Engineer: The target is PTS sugar transporter subunit IIA, from a candidate phyla bacterium.
Target sequence: MDLKLADRLSPETVITNLKAREKMGAIREIAEHLVKKGLILNNEEFLRAIDNRENLESTGIGDGIAIPHAKTDAVRDLILTLAISKAGVDFEAVDGKPSHIIFMIVSPDSHKGEYIRILARLSKLVRKKGFKDRLLEARSKAEIIDVIRGLE
Starting nanobody, numbered sequentially: QVQLQESGGGLVQAGGSLRLSCAASGGTLSRYSMGWFRQAPGKEREFVAASSSRGRRTYYADSVRGRFTISRDNAKNTVYLEMNSLKPEDTAVYYCAAIPSFGTEVYAEELYDFWGQGTQVTVSS

This is the structural model for those sequences.
Amino acid sequence: MDLKLADRLSPETVITNLKAREKMGAIREIAEHLVKKGLILNNEEFLRAIDNRENLESTGIGDGIAIPHAKTDAVRDLILTLAISKAGVDFEAVDGKPSHIIFMIVSPDSHKGEYIRILARLSKLVRKKGFKDRLLEARSKAEIIDVIRGLE
Amino acid sequence: QVQLQESGGGLVQAGGSLRLSCAASGGTLSRYSMGWFRQAPGKEREFVAASSSRGRRTYYADSVRGRFTISRDNAKNTVYLEMNSLKPEDTAVYYCAAIPSFGTEVYAEELYDFWGQGTQVTVSS
């Protein structure tokens, strides 16, 4: 079975207008969205896991992209979330620029292999020419998912 | 695309030292976490050491902790592996590799997108 990023996204895990302007605010806003969708079992543990990972080294990888990620049993299954910020989030990125596309990957420990494969696939996707521009030009959650499906 | 080239391998007697270098071109190392892996004949490639993109964190396999030191010089676009107290079981082809700066999963070779061609280290008894 092919592991596809688009198959891990749904309108419930796409946020098109993230409002926060800094790292932890953005992570909290995404977590709140996922709590409302019933996807997080323990919000405090979820946030702690992401914060602990970010404290090792920022996942703001530059060129407008951040990839916060963690392993925690605060989720039942691997969750891939995509958040778009037109204004940008200060994610302490390596190039000092704001992040406009935030992919969050969180997985229980029992899904280590899938977690690694999703991270690897995402790393390759975000480096594809034109990816950021096409994603930011998309007009709906469905179109966002289709952009990913067509490029991965 | 960053391209990586290892150097500094060779033959050394047990107890000796070597310093491996990994020079990067076509990209800036400050955007990447850098790792060293090794593969002995007939064995699977294994993690040796890694340095985060900003150099604030270093990681070592248990078998080399205390004997090997990873370092980087971003101005020279180069990462190093200083190997001391070498043992015959350190004999392997050593590979330099790079990933975008994320994840504490630096041990997972699947995350490394860019690899050098390798340099042979042979430790005689």
A structure prediction model's interface score was used to infer what each sequence change does, so structures and outcomes alike are computed, not measured.

Engineer: The first candidate changes two neighbours in CDR3, Phe102 to Trp and Gly103 to Ile. How does it compare with the starting design?

Analyst: It outperforms the start in silico and becomes the baseline. Phe102 sits against target Ile67, His69 and Ser123; Trp102 keeps those contacts and adds target Ile61. The larger aromatic surface probably helps, though Ile103, which only grazes the target, changed too. Some CDR1 and CDR2 polar contacts are lost.

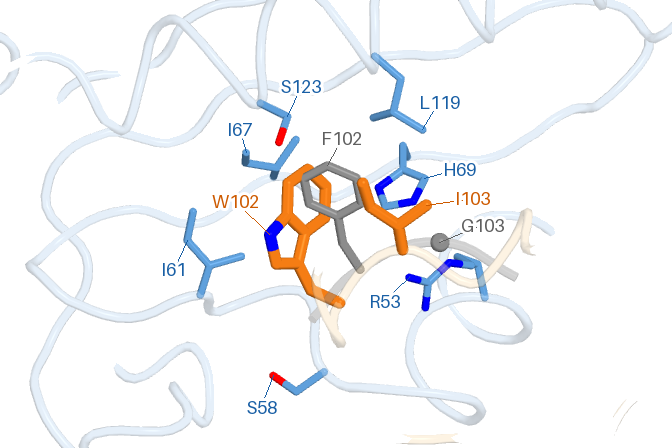
Phe102 to Trp and Gly103 to Ile near target Arg53, Ser58, Ile61, Ile67, His69, Leu119 and Ser123, with the old side chains gray, the new ones orange and the target blue. Only one of the repeated predictions is pictured each time, with dashes for its possible hydrogen bonds; a bond that most other predictions lack is treated as absent in the text.

Engineer: Next come four mutations: Arg57 to Phe in CDR2, and Ser101 to Asn, Glu105 to Gln and Leu111 to Ile in CDR3.

Analyst: This candidate ranks lower, so the baseline stays. Arg57 hydrogen-bonds to the backbone of target Asn55 and Leu56, while Phe57 has no steady contact. Gln105 loses Glu105's hydrogen bond to target Tyr115, and Ile111 no longer reaches target Leu119. Asn101 remains marginal. A likely factor is that phenylalanine cannot replace arginine's polar contacts, but the four changes are not separated.

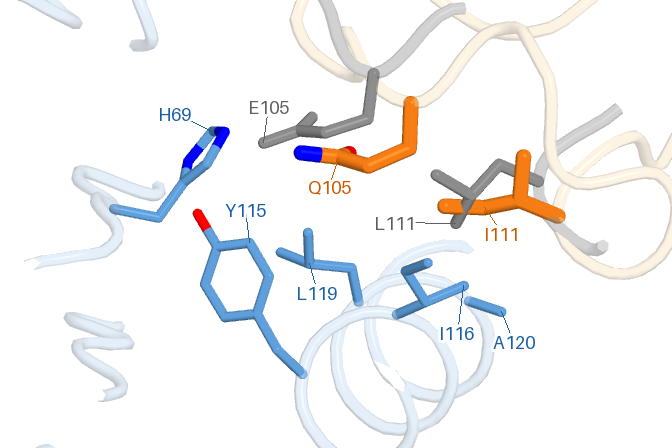
Leu111 to Ile and Glu105 to Gln, with target His69, Tyr115, Ile116, Leu119 and Ala120.

Engineer: Two more in CDR3: Thr104 to Gln and Leu111 to Lys.

Analyst: Binding is predicted to be strongly impaired, and the baseline holds. There, Thr104 hydrogen-bonds to target Arg53, and Leu111 lies against target Ile116, Leu119 and Ala120. The model cannot place the new interface reliably, so its contacts can't be read. Lysine's charge is probably a poor match for that greasy patch.

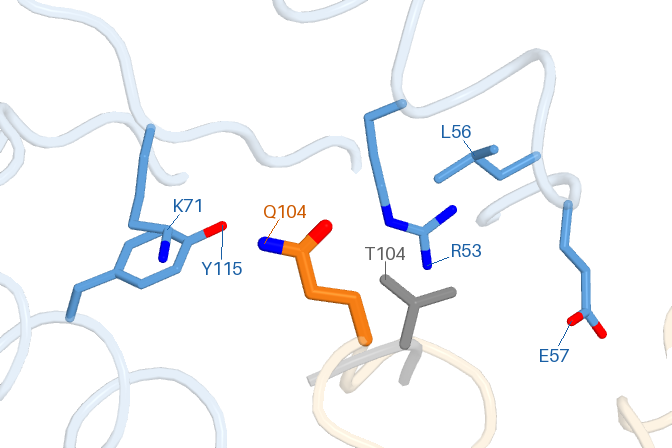
Thr104 to Gln, with target Arg53, Leu56, Glu57, Lys71 and Tyr115.

Engineer: What about Trp102 to His with Asp113 to Glu, both in CDR3?

Analyst: The predicted effect is strongly negative, so neither mutation is kept. His102 still touches target Ile61 and Ile67, but gives up Trp102's side-chain contacts with target His69 and Ser123. Glu113 keeps Asp113's salt bridge to target Arg127. Histidine's smaller, more polar ring may fill this site less well, although the second mutation clouds the comparison.

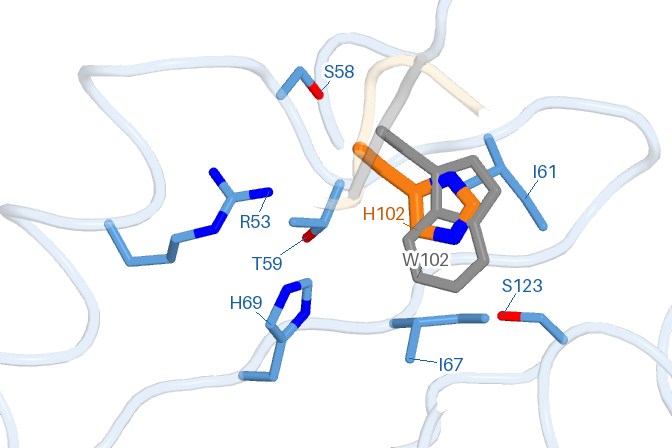
Trp102 to His, with target Arg53, Ser58, Thr59, Ile61, Ile67, His69 and Ser123.

Engineer: The next pair is Glu105 to Asp and Glu110 to Ile, again in CDR3.

Analyst: This one is predicted to improve binding, and it is the new baseline. Glu105 hydrogen-bonds to target Tyr115; Asp105 instead forms a salt bridge with target Lys71 and still touches target Ile116. Residue 110 moves from target Ile116 to Ala120. The new charge pairing plausibly contributes, but the pair was tested together.

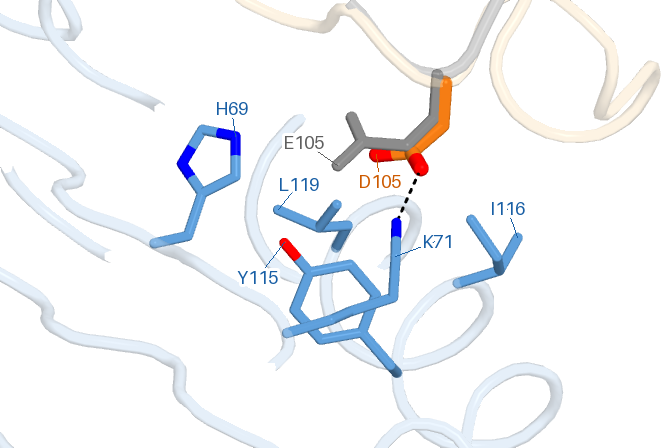
Glu105 to Asp, with target His69, Lys71, Tyr115, Ile116 and Leu119.

Engineer: Now Arg31 to Leu in CDR1, plus Ser101 to Ala, Ile103 to Val and Asp113 to Asn in CDR3.

Analyst: It ranks far lower, leaving the baseline unchanged. Arg31, Ser101 and Ile103 make only slight contacts to begin with, and Leu31 loses even those. The clearest change is at 113: Asn113 still touches target Arg127 but has no salt bridge. Losing that negative charge is a reasonable suspect, not an isolated cause.

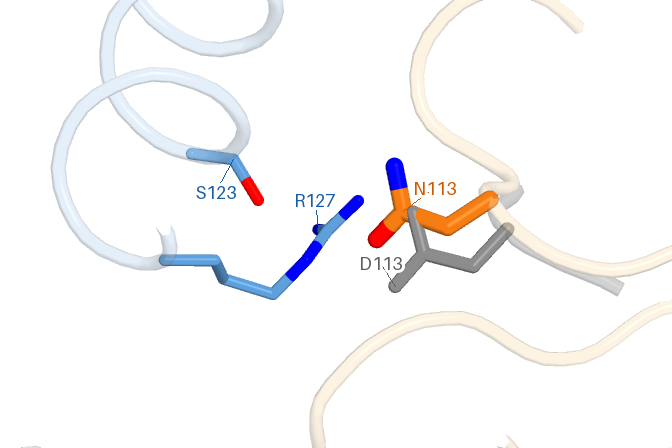
Asp113 to Asn, with target Ser123 and Arg127.

Engineer: Then Arg57 to Tyr in CDR2 and Ile110 to Glu in CDR3.

Analyst: Binding is predicted to diminish, and the baseline remains. Yet Tyr57 gains contact with target Leu56, where Arg57 now has no steady partner, and Glu110 swaps target Ala120 for Ile116. These contacts don't explain the drop.

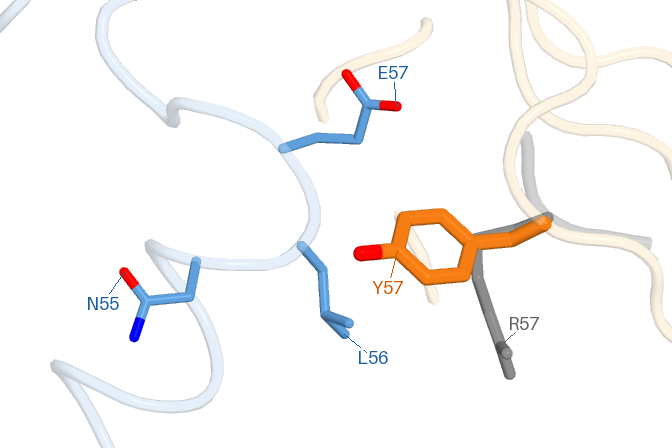
Arg57 to Tyr, with target Asn55, Leu56 and Glu57.

Engineer: Four together: Arg31 to Tyr in CDR1, and Asp105 to Asn, Leu111 to Ile and Asp113 to Glu in CDR3.

Analyst: The candidate underperforms badly in silico and is set aside. Asn105 loses Asp105's salt bridge to target Lys71 and merely brushes target Ile116. Ile111 and Glu113 preserve the main contacts of the residues they replace, whereas Tyr31 finds no steady one. Neutralizing residue 105 probably costs something, but its share is unknown.

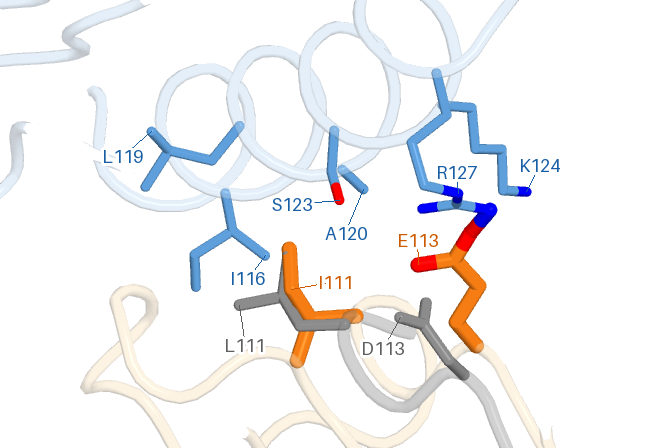
Leu111 to Ile and Asp113 to Glu, with target Ile116, Leu119, Ala120, Ser123, Lys124 and Arg127.

Engineer: Another CDR3 set: Ile99 to Ala, Ser101 to Leu, Tyr107 to Asp and Ile110 to Glu.

Analyst: It ranks higher and replaces the baseline. Ser101 only skims target Glu57, but Leu101 settles against target Ile67 and Leu119, a sensible match of greasy surfaces. Positions 99 and 107 have no steady contact before or after. Glu110 meets target Ile116, and its backbone hydrogen-bonds to target Lys124. The binder also shifts: Trp102 leaves target Ile61, Ile67 and His69, while Arg31 gains a salt bridge to target Asp63, and Ser52 and Ser53 hydrogen-bond to target Glu57. No single mutation can claim the gain.

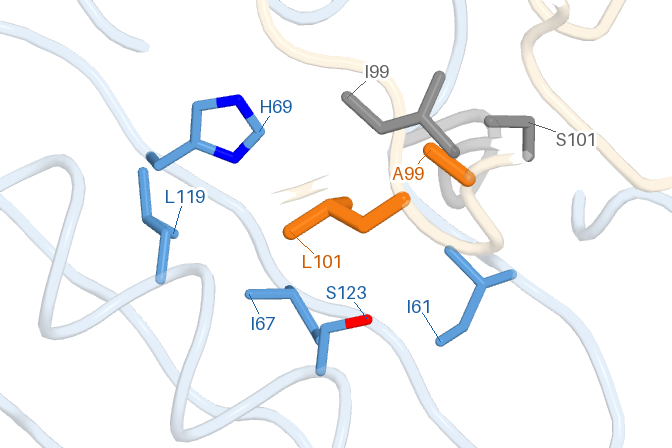
Ser101 to Leu and Ile99 to Ala, the old binder laid onto the new pose, with target Ile61, Ile67, His69, Leu119 and Ser123.

Engineer: How about Gly55 to Arg in CDR2 with Phe114 to Ile in CDR3?

Analyst: The predicted effect is strongly negative; the baseline stands. Arg55 touches target Glu57 as lightly as Gly55 does. Phe114 rests on target Arg127, but Ile114 makes no steady contact, perhaps because it is smaller. The pose shifts as well, losing the Arg31 salt bridge to target Asp63 and the hydrogen bonds from Ser52 and Ser53 to target Glu57.

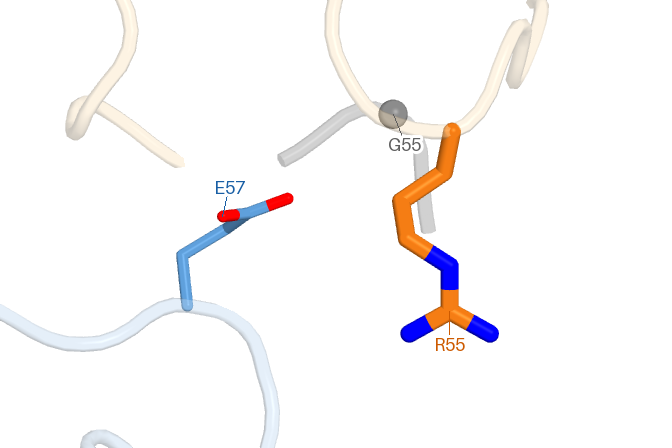
Gly55 to Arg, with target Glu57.

Engineer: Four in CDR3: Leu101 to Ala, Ile103 to Leu, Leu111 to Glu and Asp113 to Asn.

Analyst: Far worse than the baseline in the ranking, so nothing carries over. In the baseline, Leu101 and Leu111 cover nonpolar target residues including Leu119, Ile103 touches target His69, and Asp113 forms salt bridges with target Lys124 and Arg127. The new arrangement isn't predicted reliably enough to trace. Putting a charge at 111 while removing one at 113 looks unfavorable on both counts.

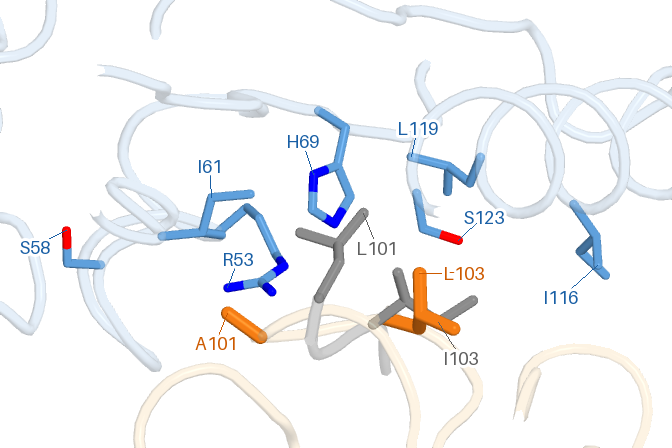
Leu101 to Ala and Ile103 to Leu, with target Arg53, Ser58, Ile61, His69, Ile116, Leu119 and Ser123.

Engineer: Turning to CDR2: Ser52 to Tyr, Ser53 to Ala, Arg54 to Ser and Arg56 to Tyr.

Analyst: Predicted binding falls sharply, and the baseline is kept. Arg54's side chain hydrogen-bonds to the backbone of target Ser58 and Glu92 and lies against target Val94. Ser54 keeps only a hydrogen bond to target Glu57, probably because it is too short to reach further. Tyr52 and Ala53 lose their predecessors' hydrogen bonds to Glu57, Tyr56 has no steady contact, and the pose shifts.

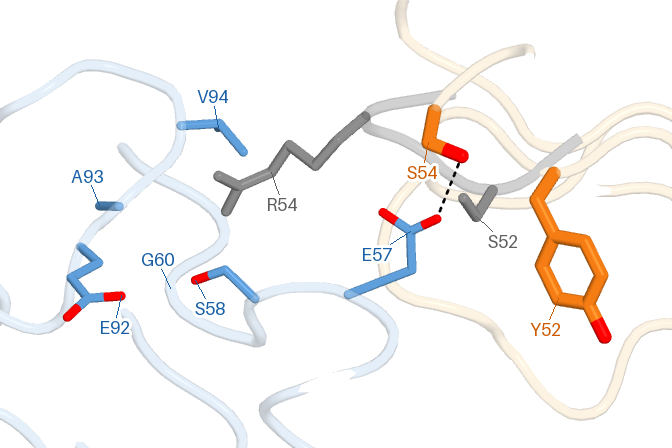
Arg54 to Ser and Ser52 to Tyr, with target Glu57, Ser58, Gly60, Glu92, Ala93 and Val94.

Engineer: Back to CDR3, with Pro100 to Tyr and Thr104 to Pro.

Analyst: This candidate ranks lower, so the baseline persists. Tyr100 still touches target Arg127, and Pro104 rests against target Arg53. Elsewhere, however, Asp113 loses its salt bridge to target Lys124, and that weaker charge pairing may matter.

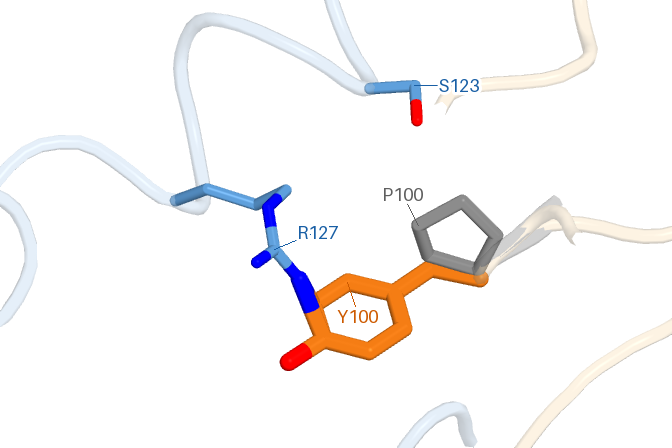
Pro100 to Tyr, with target Ser123 and Arg127.

Engineer: And Ser53 to Asn in CDR2 with Pro100 to Gly in CDR3?

Analyst: Binding is predicted to be impaired, and the baseline stays put. Asn53 retains the backbone hydrogen bond to target Glu57. Gly100 has only fleeting contact with target Arg127, where Pro100 rests firmly; having no side chain is the likely reason.

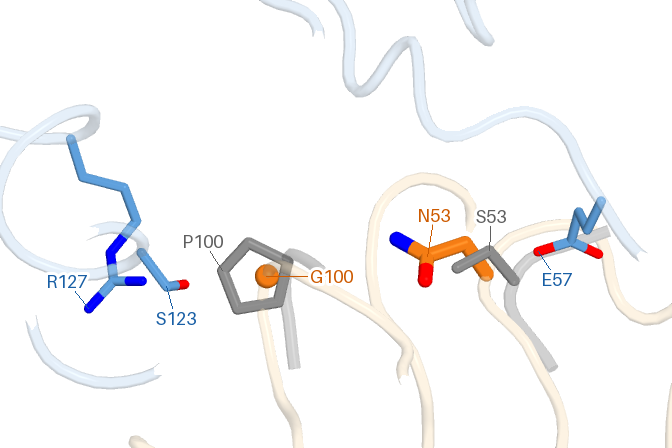
Pro100 to Gly and Ser53 to Asn, with target Glu57, Ser123 and Arg127.

Engineer: Next, Ser52 to Arg in CDR2, and Pro100 to Thr, Leu111 to Phe and Phe114 to Ser in CDR3.

Analyst: It underperforms by a wide margin in silico, and the baseline is retained. Arg52 trades the hydrogen bond to target Glu57 for one to the backbone of target Leu56. Thr100 and Phe111 keep the contacts of the residues they replace, but Ser114 loses target Arg127, plausibly for want of phenylalanine's bulk. Asp113 also loses its salt bridge to target Lys124.

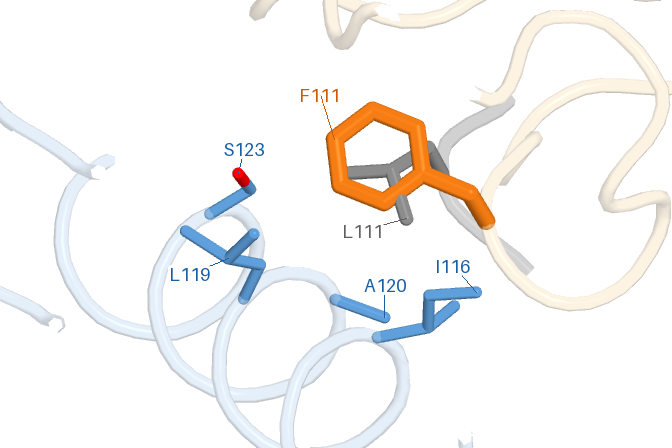
Leu111 to Phe, with target Ile116, Leu119, Ala120 and Ser123.

Engineer: Finally for CDR2 and CDR3 together, Ser52 to Arg with Asp113 to Glu.

Analyst: The ranking drops steeply, and the baseline is not replaced. Arg52 does form a salt bridge with target Glu57, as opposite charges should. But Glu113 keeps target Arg127 while losing Lys124, and the pose shifts, breaking Arg31's salt bridge to target Asp63 and the backbone hydrogen bonds from Ser53 and Arg54 to Glu57. The new charge pair apparently doesn't compensate.

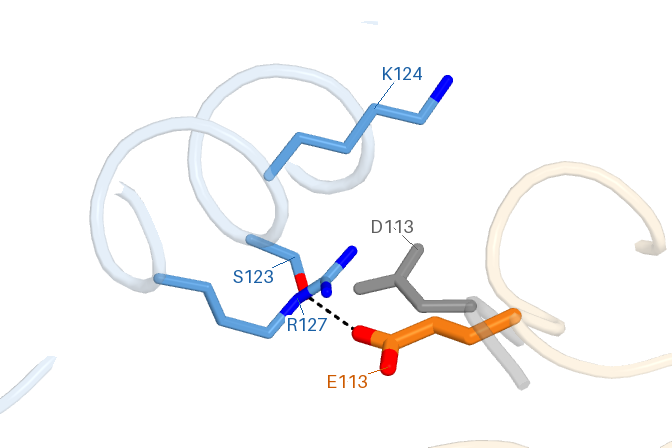
Asp113 to Glu, with target Ser123, Lys124 and Arg127.

Engineer: Which design comes out on top overall?

Analyst: The one carrying Ala99, Leu101, Asp107 and Glu110, along with the earlier Trp102, Ile103 and Asp105. It ranks far higher than the starting design, and its predicted interface is confident.
Final sequence: QVQLQESGGGLVQAGGSLRLSCAASGGTLSRYSMGWFRQAPGKEREFVAASSSRGRRTYYADSVRGRFTISRDNAKNTVYLEMNSLKPEDTAVYYCAAAPLWITDVDAEELYDFWGQGTQVTVSS

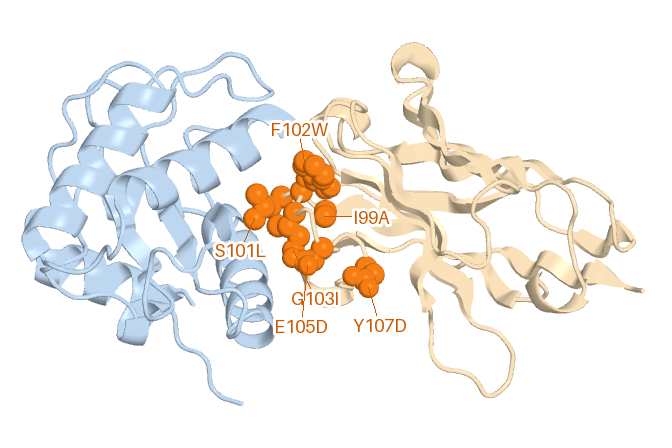
The whole final complex, with the target pale blue, the binder pale orange and the side chains that differ from the start shown as orange spheres.

Engineer: What does this target want from a binder?

Analyst: The predictions favor a greasy CDR3 center flanked by well-placed charges. Leucine at 111 suits the patch around target Leu119 and Ala120; every replacement tried there came in a lower-ranking set. Leucine at 101 and tryptophan at 102 appear in the best design, though neither was tested alone.

For charge, they favor aspartate at 105, facing target Lys71 and Lys112, and aspartate at 113, facing target Lys124 and Arg127. Sets with asparagine at either position, or glutamate at 113, fared far worse. Proline at 100 and phenylalanine at 114 also look worth keeping beside Arg127.

In CDR1 and CDR2, keep Arg31 near target Asp63 and Asp95, small Ser52 and Ser53 by target Glu57, and the long, polar Arg54. Avoid charge at 111, lost charge at 105 or 113, and bulk at 52. Most of these mutations were tested in groups, so treat each lesson as a lead to test singly.